Q: The target is a discoidin domain-containing protein from Actinomycetes.

Target sequence: MAVGAARPGRGVRDHEHATPTTDLARGRPTATSSHTQGYVGGHVVDGDAHSYWESVGGAFPQWVQVDLGTATSIGRLVLGLPPSAAWTTRTQTLAVQASTDGTTWRTIVAPAGRVFDPATGNQVGVTFATTTTRYVRIQVTGNTGWPAGQLSRLEVYAA

Starting binder: QKELKDILEELMEKVEEFIQLLRQIIFQIAKKMKDDDDDDDDDDDDDDDDDNARNRAQLKAGKKLLAIAQRILKILFVLKQELKERLEQ

Here is the predicted structure of the unmutated complex.
């Protein structure tokens, strides 16, 4: 729960002073296109940088999504892989998609290669125009390190 | 002084590291074999010159290594699951 809980429509000042340090996705329900073995979608929101989701191998597109619970104004993600040297540098081609109802999706960040490099913590920041959405999905269409979508962190921050 | 839990956590980390390194090897071998794929039955009828025989031998060795590596990987995933269950007790 965000500190100082904003109350839209109540006539209070238009912005909280707090920095966007609260991960809105932490512990929220997830869904995936697929997963292999025990690498389930919940690992992307469990706060453990070493647990991860992995899709079935050899098939793209693959996706993982989080349900924020309510339509929320967001503008930044942090995506990660385990920050171990064994998770060697790889590029995943990924897009960010948004939905208010969980069934109709639009792309808010076009597919682009994102480099995950353990030398800098295997994390990638993605910033985009303020979007009001309930669901956030990462759709993966390529991976130079393994033929699957892989993600250990999907963090969502307010705009 | 290390406790059993600390030792099992270290082993879990090493197992995960080995899994990821072995997966990288598997991926490189599989990608190389796909790039070199001639996909025919590779019938060894002995009319090929030395370069063709060498290429077929390298492909067969790659397939064998891939199969061995995938069997090892399966065992490592079982070990990882067992370690996880032990650490949750």
């Amino acid at each position: 729960m965000a500190v100082g809980a904003a109350r839209p429509g109540r006539g209070v000042r238009d912005h909280e002073h707090a920095t966007p340090t609260t991960d809105l996705a932490r512990g929220r329900p997830t869904a995936t296109s697929s997963h292999t073995q025990g690498y389930v979608g919940g690992h992307v929101v469990d706060g453990d940088a070493h647990s991860y989701w992995e899709s079935v191998g050899g098939a793209f597109p693959q996706w993982v999504q989080v349900d924020l619970g309510t339509a929320t104004s967001i503008g930044r993600l942090v995506l990660g892989l385990p920050p171990s040297a064994a998770w060697t540098t790889r590029t995943q081609t990924l897009a960010v998609q948004a939905s208010t109802d969980g069934t109709t999706w639009r792309t808010i960040v076009a597919p682009a290669g994102r480099v995950f490099d353990p030398a800098t913590g295997n994390q990638v920041g993605v910033t985009f125009a303020t979007t009001t959405t309930r669901y956030v999905r990462i759709q993966v269409t390529g991976n130079t390190g393994w033929p699957a979508g892989q993600l250990s962190r999907l963090e969502v921050y307010a705009a | 002084q290390k406790e059993l839990k600390d030792i099992l956590e270290e082993l879990m980390e090493k197992v995960e590291e080995f899994i990821q390194l072995l997966r990288q090897i598997i991926f490189q071998i599989a990608k190389k074999m796909k790039d070199d794929d001639d996909d025919d039955d590779d019938d060894d009828d002995d009319d090929d010159d030395d370069d063709n025989a060498r290429n077929r031998a390298q492909l067969k060795a790659g397939k064998k290594l891939l199969a061995i590596a995938q069997r090892i990987l399966k065992i490592l995933f079982v070990l990882k699951q067992e370690l996880k269950e032990r650490l949750e007790q």

A: All structures here are predicted, and each effect reflects a model's assessment of the interface, not a measurement.

Q: Round one changes the binder's glutamate 16 to serine and glutamine 24 to leucine, both in helix 1. What happens?

A: Predicted affinity decreases sharply. In the starting design, which remains the parent, Glu16 hydrogen-bonds to target Tyr52 and Gln24 to the backbone of target Gly145. The variant cannot be placed reliably. Serine may be too short and leucine's side chain cannot hydrogen-bond, but their effects are not separable.

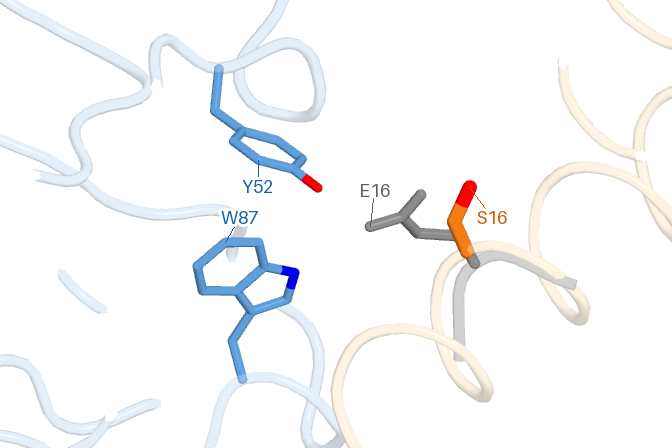
Glutamate 16 to serine, overlaid on the parent's pose, with the old side chain gray, the new one orange, and target Tyr52 and Trp87 blue. These views use one predicted model apiece and draw its polar contacts as dashes; the discussion ignores those that don't recur across predictions.

Q: What about phenylalanine 27 to tyrosine, further along helix 1?

A: Predicted affinity decreases. Phe27 rests against the target loop from Thr144 to Pro147, and with tyrosine the binder's placement becomes uncertain. The loop may have no room for the added hydroxyl.

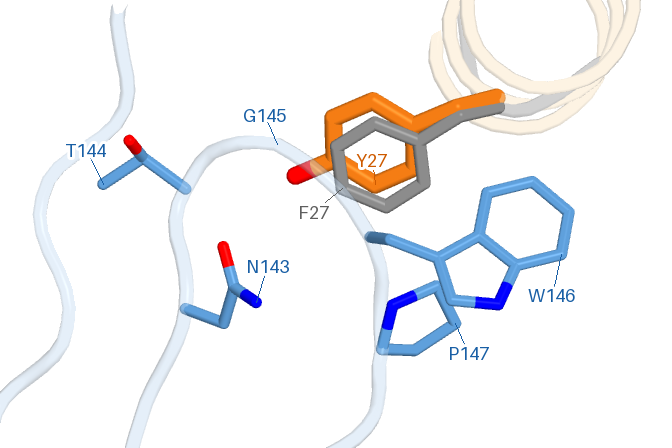
Phenylalanine 27 to tyrosine, overlaid on the parent's pose beside target Asn143 to Pro147.

Q: And arginine 23 to tyrosine together with phenylalanine 27 to tyrosine?

A: There is a large decrease in predicted affinity, with no dependable arrangement. Arg23 forms a salt bridge with target Glu54 and lies against target Trp146. The pair fares worse than Tyr27 alone, plausibly because the positive charge is gone.

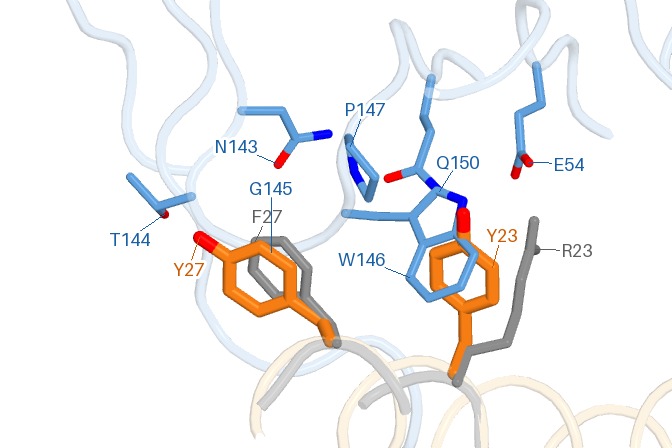
Arginine 23 and phenylalanine 27 to tyrosine, overlaid on the parent's pose near target Glu54 and Trp146.

Q: How does arginine 23 to lysine do?

A: Predicted affinity increases, and this becomes the parent. Lys23 keeps both the salt bridge to target Glu54 and the contact with Trp146, so the contacts do not explain the gain. Its smaller charged group may fit more easily.

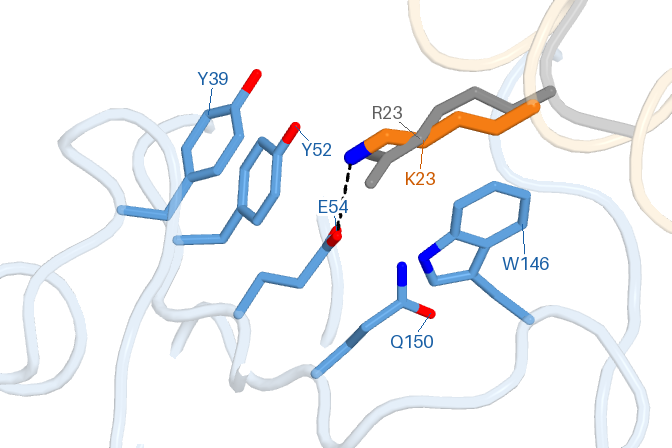
Arginine 23 to lysine, near target Tyr52, Glu54 and Trp146.

Q: Round five changes glutamate 16 to leucine and alanine 30 to methionine. What follows?

A: Predicted affinity increases, and both changes carry forward. Glu16 only grazes target Tyr52 in the parent, while Leu16 brushes Tyr39, His50 and Tyr52, an aromatic patch that may prefer a nonpolar neighbor. Position 30, also in helix 1, has no consistent contact either way. Elsewhere, binder Glu13 meets target His50, Glu17 hydrogen-bonds to target Ser84 and Gln70 meets target Gln37, while Phe77 leaves target Tyr39. Neither change can be credited alone.

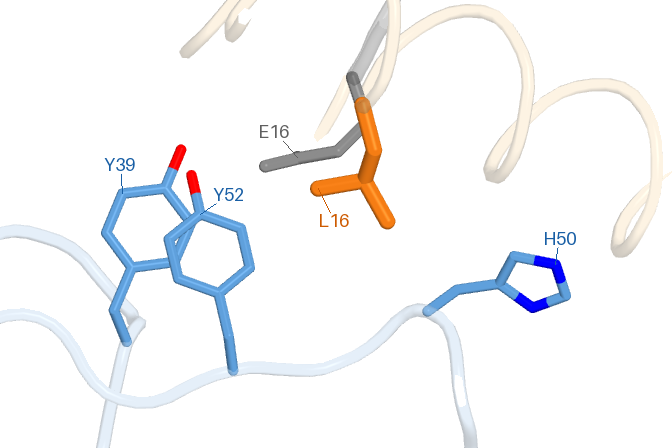
Glutamate 16 to leucine, beside target Tyr39, His50 and Tyr52.

Q: What does leucine 73 to tyrosine do in helix 2?

A: It decreases predicted affinity. Leu73 lightly touches target Tyr39, whereas the bulkier tyrosine finds no lasting partner.

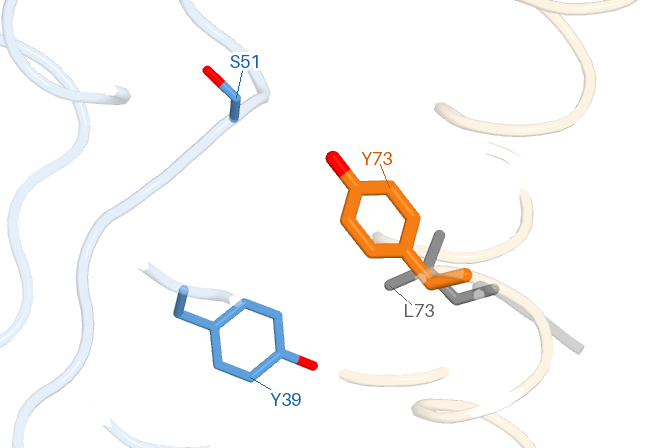
Leucine 73 to tyrosine, with target Tyr39 and Ser51.

Q: And lysine 23 to tyrosine with phenylalanine 27 to leucine?

A: Predicted affinity decreases steeply, and no reliable complex emerges. The parent's Lys23 hydrogen-bonds to target Tyr52 as well as engaging Glu54 and Trp146. Tyrosine removes its charge, and leucine takes away the ring that lies on the target's Trp146 loop. Either loss could matter.

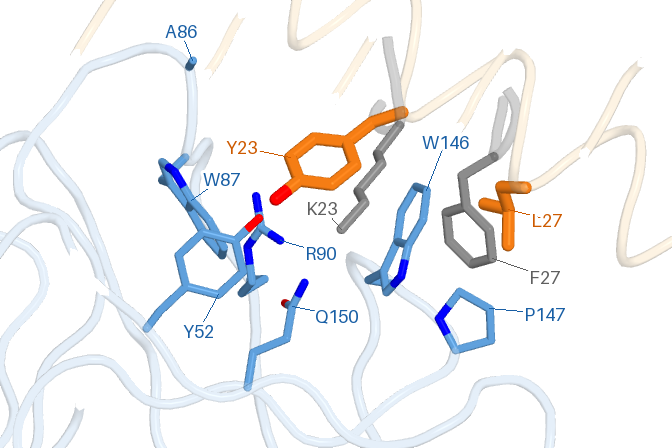
Lysine 23 to tyrosine and phenylalanine 27 to leucine, near target Tyr52, Trp146 and Pro147.

Q: What comes of glutamate 13 to phenylalanine plus lysine 23 to arginine?

A: A large decrease in predicted affinity. The parent's Glu13, in helix 1, sits against target His50 and its Lys23 pairs with target Glu54, but the variant's contacts are too uncertain to read. Arginine is the weaker option in round four, so it may contribute, though the share due to Phe13 is unknown.

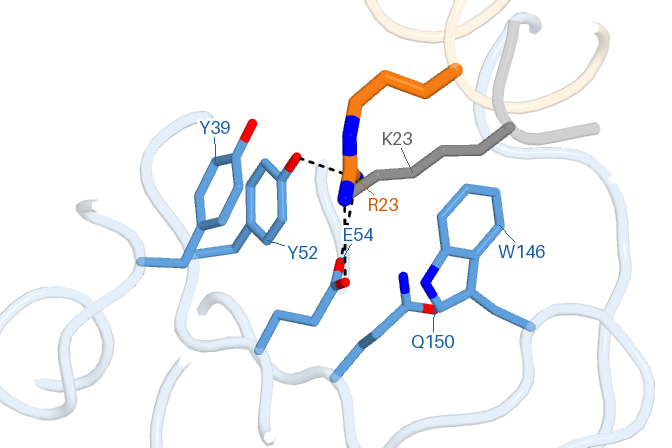
Lysine 23 to arginine, near target Tyr52, Glu54 and Trp146.

Q: How about glutamate 17 to leucine and leucine 21 to phenylalanine, in helix 1?

A: Predicted affinity decreases greatly. Leu17 still touches target Ala86 but cannot keep glutamate's hydrogen bond to Ser84, and Phe21 loses the contact Leu21 has with Ala86. The binder also stops packing Glu13 against target His50 and Gln70 against target Gln37.

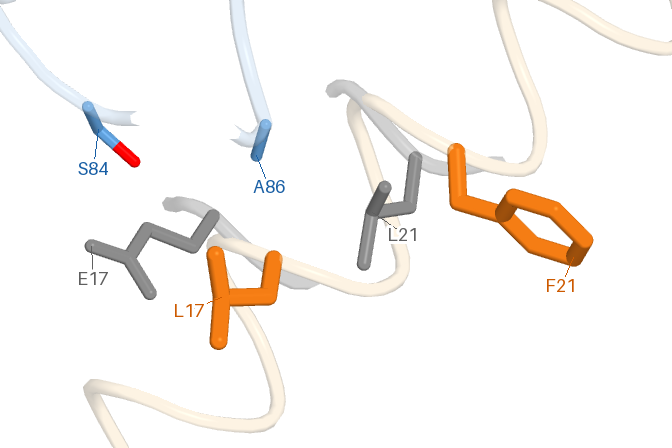
Glutamate 17 to leucine and leucine 21 to phenylalanine, with target Ser84 and Ala86.

Q: And glutamate 17 to aspartate by itself?

A: Predicted affinity again decreases sharply. Asp17 keeps the hydrogen bond to target Ser84 and the contact with Ala86, but no longer nestles against Ser84. Binder Glu13 and Gln70 lose the same packing as in the previous round. Perhaps the shorter side chain reaches its partner at the expense of the fit elsewhere.

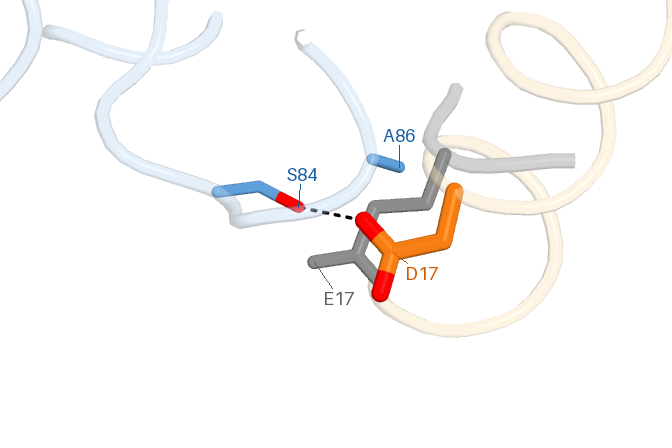
Glutamate 17 to aspartate, beside target Ser84 and Ala86.

Q: Round eleven changes isoleucine 26 to leucine and phenylalanine 27 to tryptophan. What is the result?

A: The decrease in predicted affinity is large. Ile26, in helix 1, leans on target Trp146, which Leu26 only skims. Trp27 stays on the target loop and hydrogen-bonds to the Thr144 backbone, while binder Met30 gains contact with Trp146. These contacts do not readily explain so large a loss.

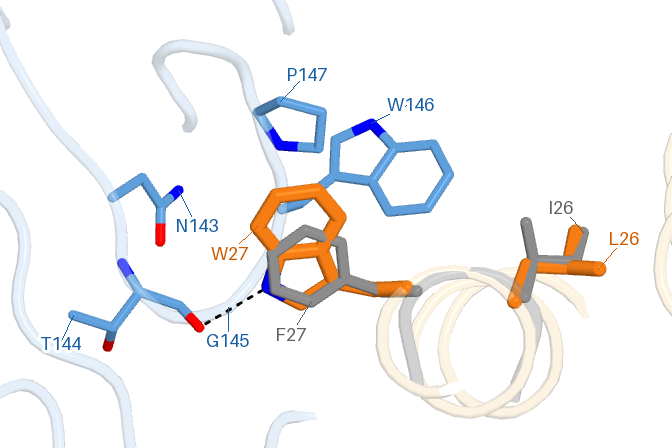
Isoleucine 26 to leucine and phenylalanine 27 to tryptophan, beside target Asn143 to Pro147.

Q: What about isoleucine 19 to valine in helix 1, with leucine 73 to glutamate?

A: Predicted affinity decreases markedly. Val19 loses isoleucine's faint contact with target Tyr39 and Tyr52, while Glu73 hydrogen-bonds to both. However, the binder shifts, separating Lys23 from target Glu54 and Ile26 from target Trp146. Those losses probably outweigh the new bonds.

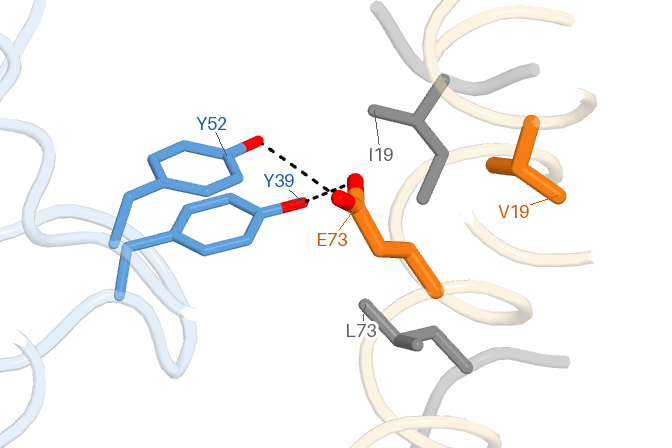
Isoleucine 19 to valine and leucine 73 to glutamate, with target Tyr39 and Tyr52.

Q: And glutamate 13 to threonine with lysine 80 to asparagine?

A: Predicted affinity is essentially unchanged, so the parent stays. Thr13 rests on target His50 as glutamate does, and neither residue at position 80, in helix 2, makes a lasting contact.

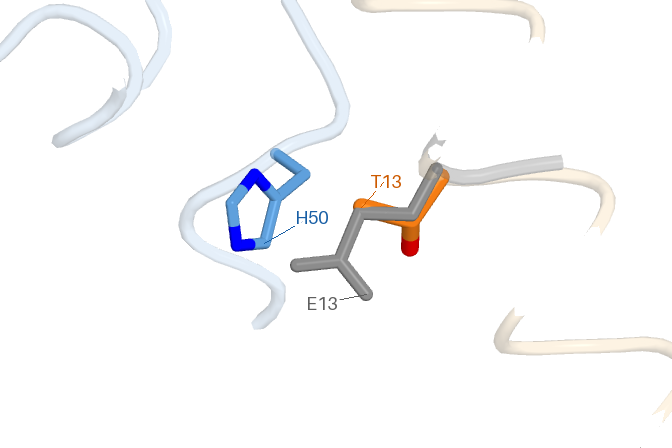
Glutamate 13 to threonine, beside target His50.

Q: How do lysine 23 to glutamine and glutamine 70 to isoleucine fare?

A: They decrease predicted affinity steeply and leave the binder's position unresolved. Glutamine cannot replace the salt bridge to target Glu54, and isoleucine cannot make the hydrogen bonds that Gln70, in helix 2, forms with target Gln37 and Tyr39. Both may contribute.

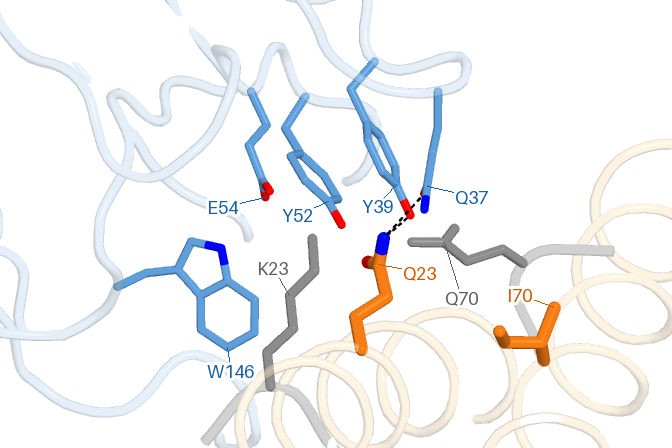
Lysine 23 to glutamine and glutamine 70 to isoleucine, near target Gln37, Tyr39 and Glu54.

Q: What happens with glutamine 20 to isoleucine, in helix 1?

A: Predicted affinity decreases greatly. Gln20 lies across target Ala86 and Trp87, but Ile20 keeps only Trp87. Packing also disappears between Glu13 and target His50, and between Gln70 and target Gln37. A branched, nonpolar side chain may sit awkwardly here.

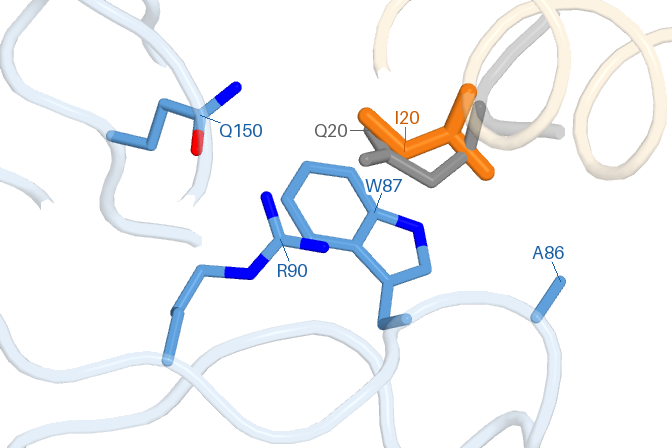
Glutamine 20 to isoleucine, near target Ala86 and Trp87.

Q: And isoleucine 19 to glutamate?

A: Predicted affinity decreases. Glu19 turns light contact with target Tyr39 and Tyr52 into hydrogen bonds, and binder Gln20 and Gln24 gain bonds too. Yet Glu13 leaves target His50, Glu17 loses its bond to target Ser84, and Leu21 leaves target Ala86. The trade appears unfavorable.

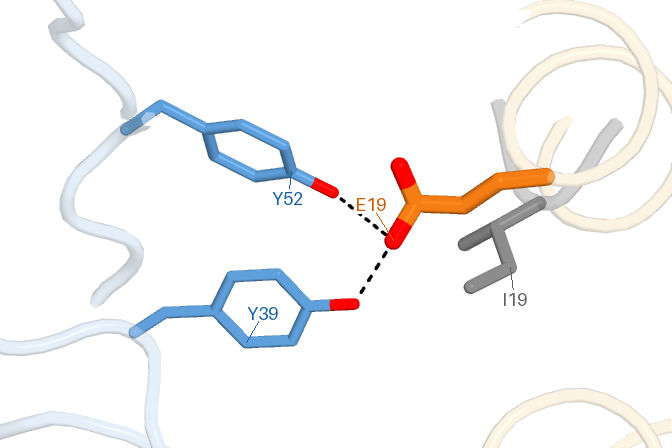
Isoleucine 19 to glutamate, beside target Tyr39 and Tyr52.

Q: What about glutamate 13 to tyrosine with glutamine 24 to asparagine?

A: Predicted affinity increases, making this the parent. Tyr13 keeps the contact with target His50 and adds packing and a hydrogen bond to Asp48, an acid that glutamate would tend to repel. Asn24 trades glutamine's hydrogen bond with target Thr88 for one to the Ala86 backbone. The gain could come from either change or both.

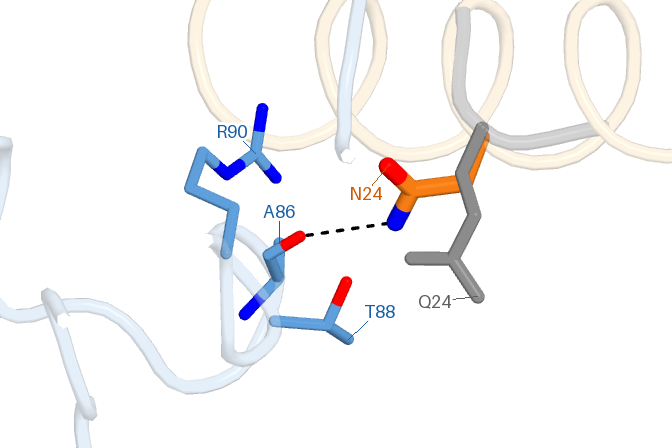
Glutamine 24 to asparagine, with target Ala86, Thr88 and Arg90.

Q: And glutamate 9 to lysine with glutamate 17 to aspartate?

A: That decreases predicted affinity. Position 9, early in helix 1, has no regular partner before or after. Asp17 retains the contacts with target Ser84 and Ala86, but Gln70 loses its hydrogen bond to target Gln37. Round ten makes aspartate the likelier cause.

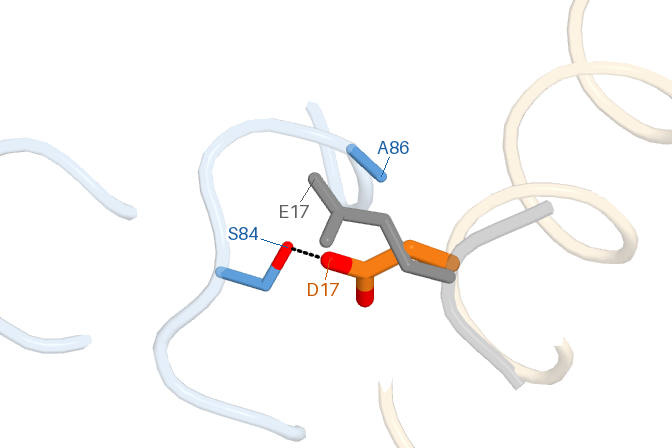
Glutamate 17 to aspartate, near target Ser84 and Ala86.

Q: Which design is best overall?

A: The one from round seventeen, whose predicted affinity is far above that of the start. It carries Tyr13, Leu16, Lys23, Asn24 and Met30, and its interface is modelled with confidence.

Final binder: QKELKDILEELMYKVLEFIQLLKNIIFQIMKKMKDDDDDDDDDDDDDDDDDNARNRAQLKAGKKLLAIAQRILKILFVLKQELKERLEQ

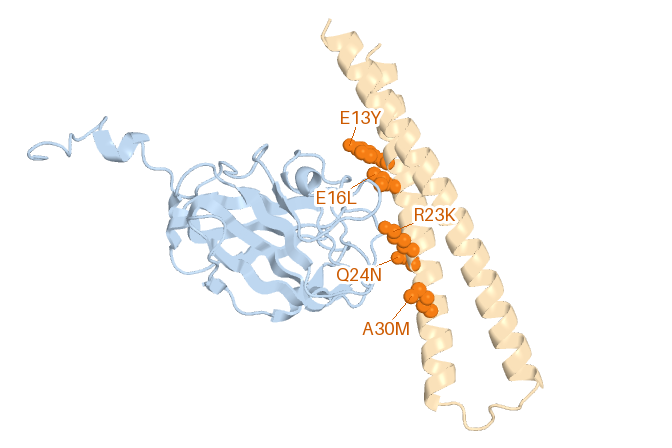
The final complex, with the target pale blue, the binder pale orange and side chains that differ from the start as orange spheres.

Q: What does this target want from a binder?

A: The predictions favor a helix lying across the target's loops. At binder position 23 they prefer a positive charge, lysine over arginine, meeting target Glu54, Tyr52 and Trp146. Hydrophobic Ile26 and Phe27 cover the target's Trp146 loop. Around target Ser84 to Trp87, they favor the reach of Glu17, the unbranched Gln20, a nonpolar Leu21 and a hydrogen-bonding amide at 24. Tyr13 offers a ring and hydroxyl to target Asp48 and His50, while Gln70 on helix 2 hydrogen-bonds to target Gln37 and Tyr39.

They disfavor removing the binder's charge at 23, shortening 17, isoleucine at 20, and tyrosine at 27 or 73. Variants with glutamate at 19 or 73 also fall behind, suggesting that new hydrogen bonds to the target's tyrosines are not worth the loss of established contacts.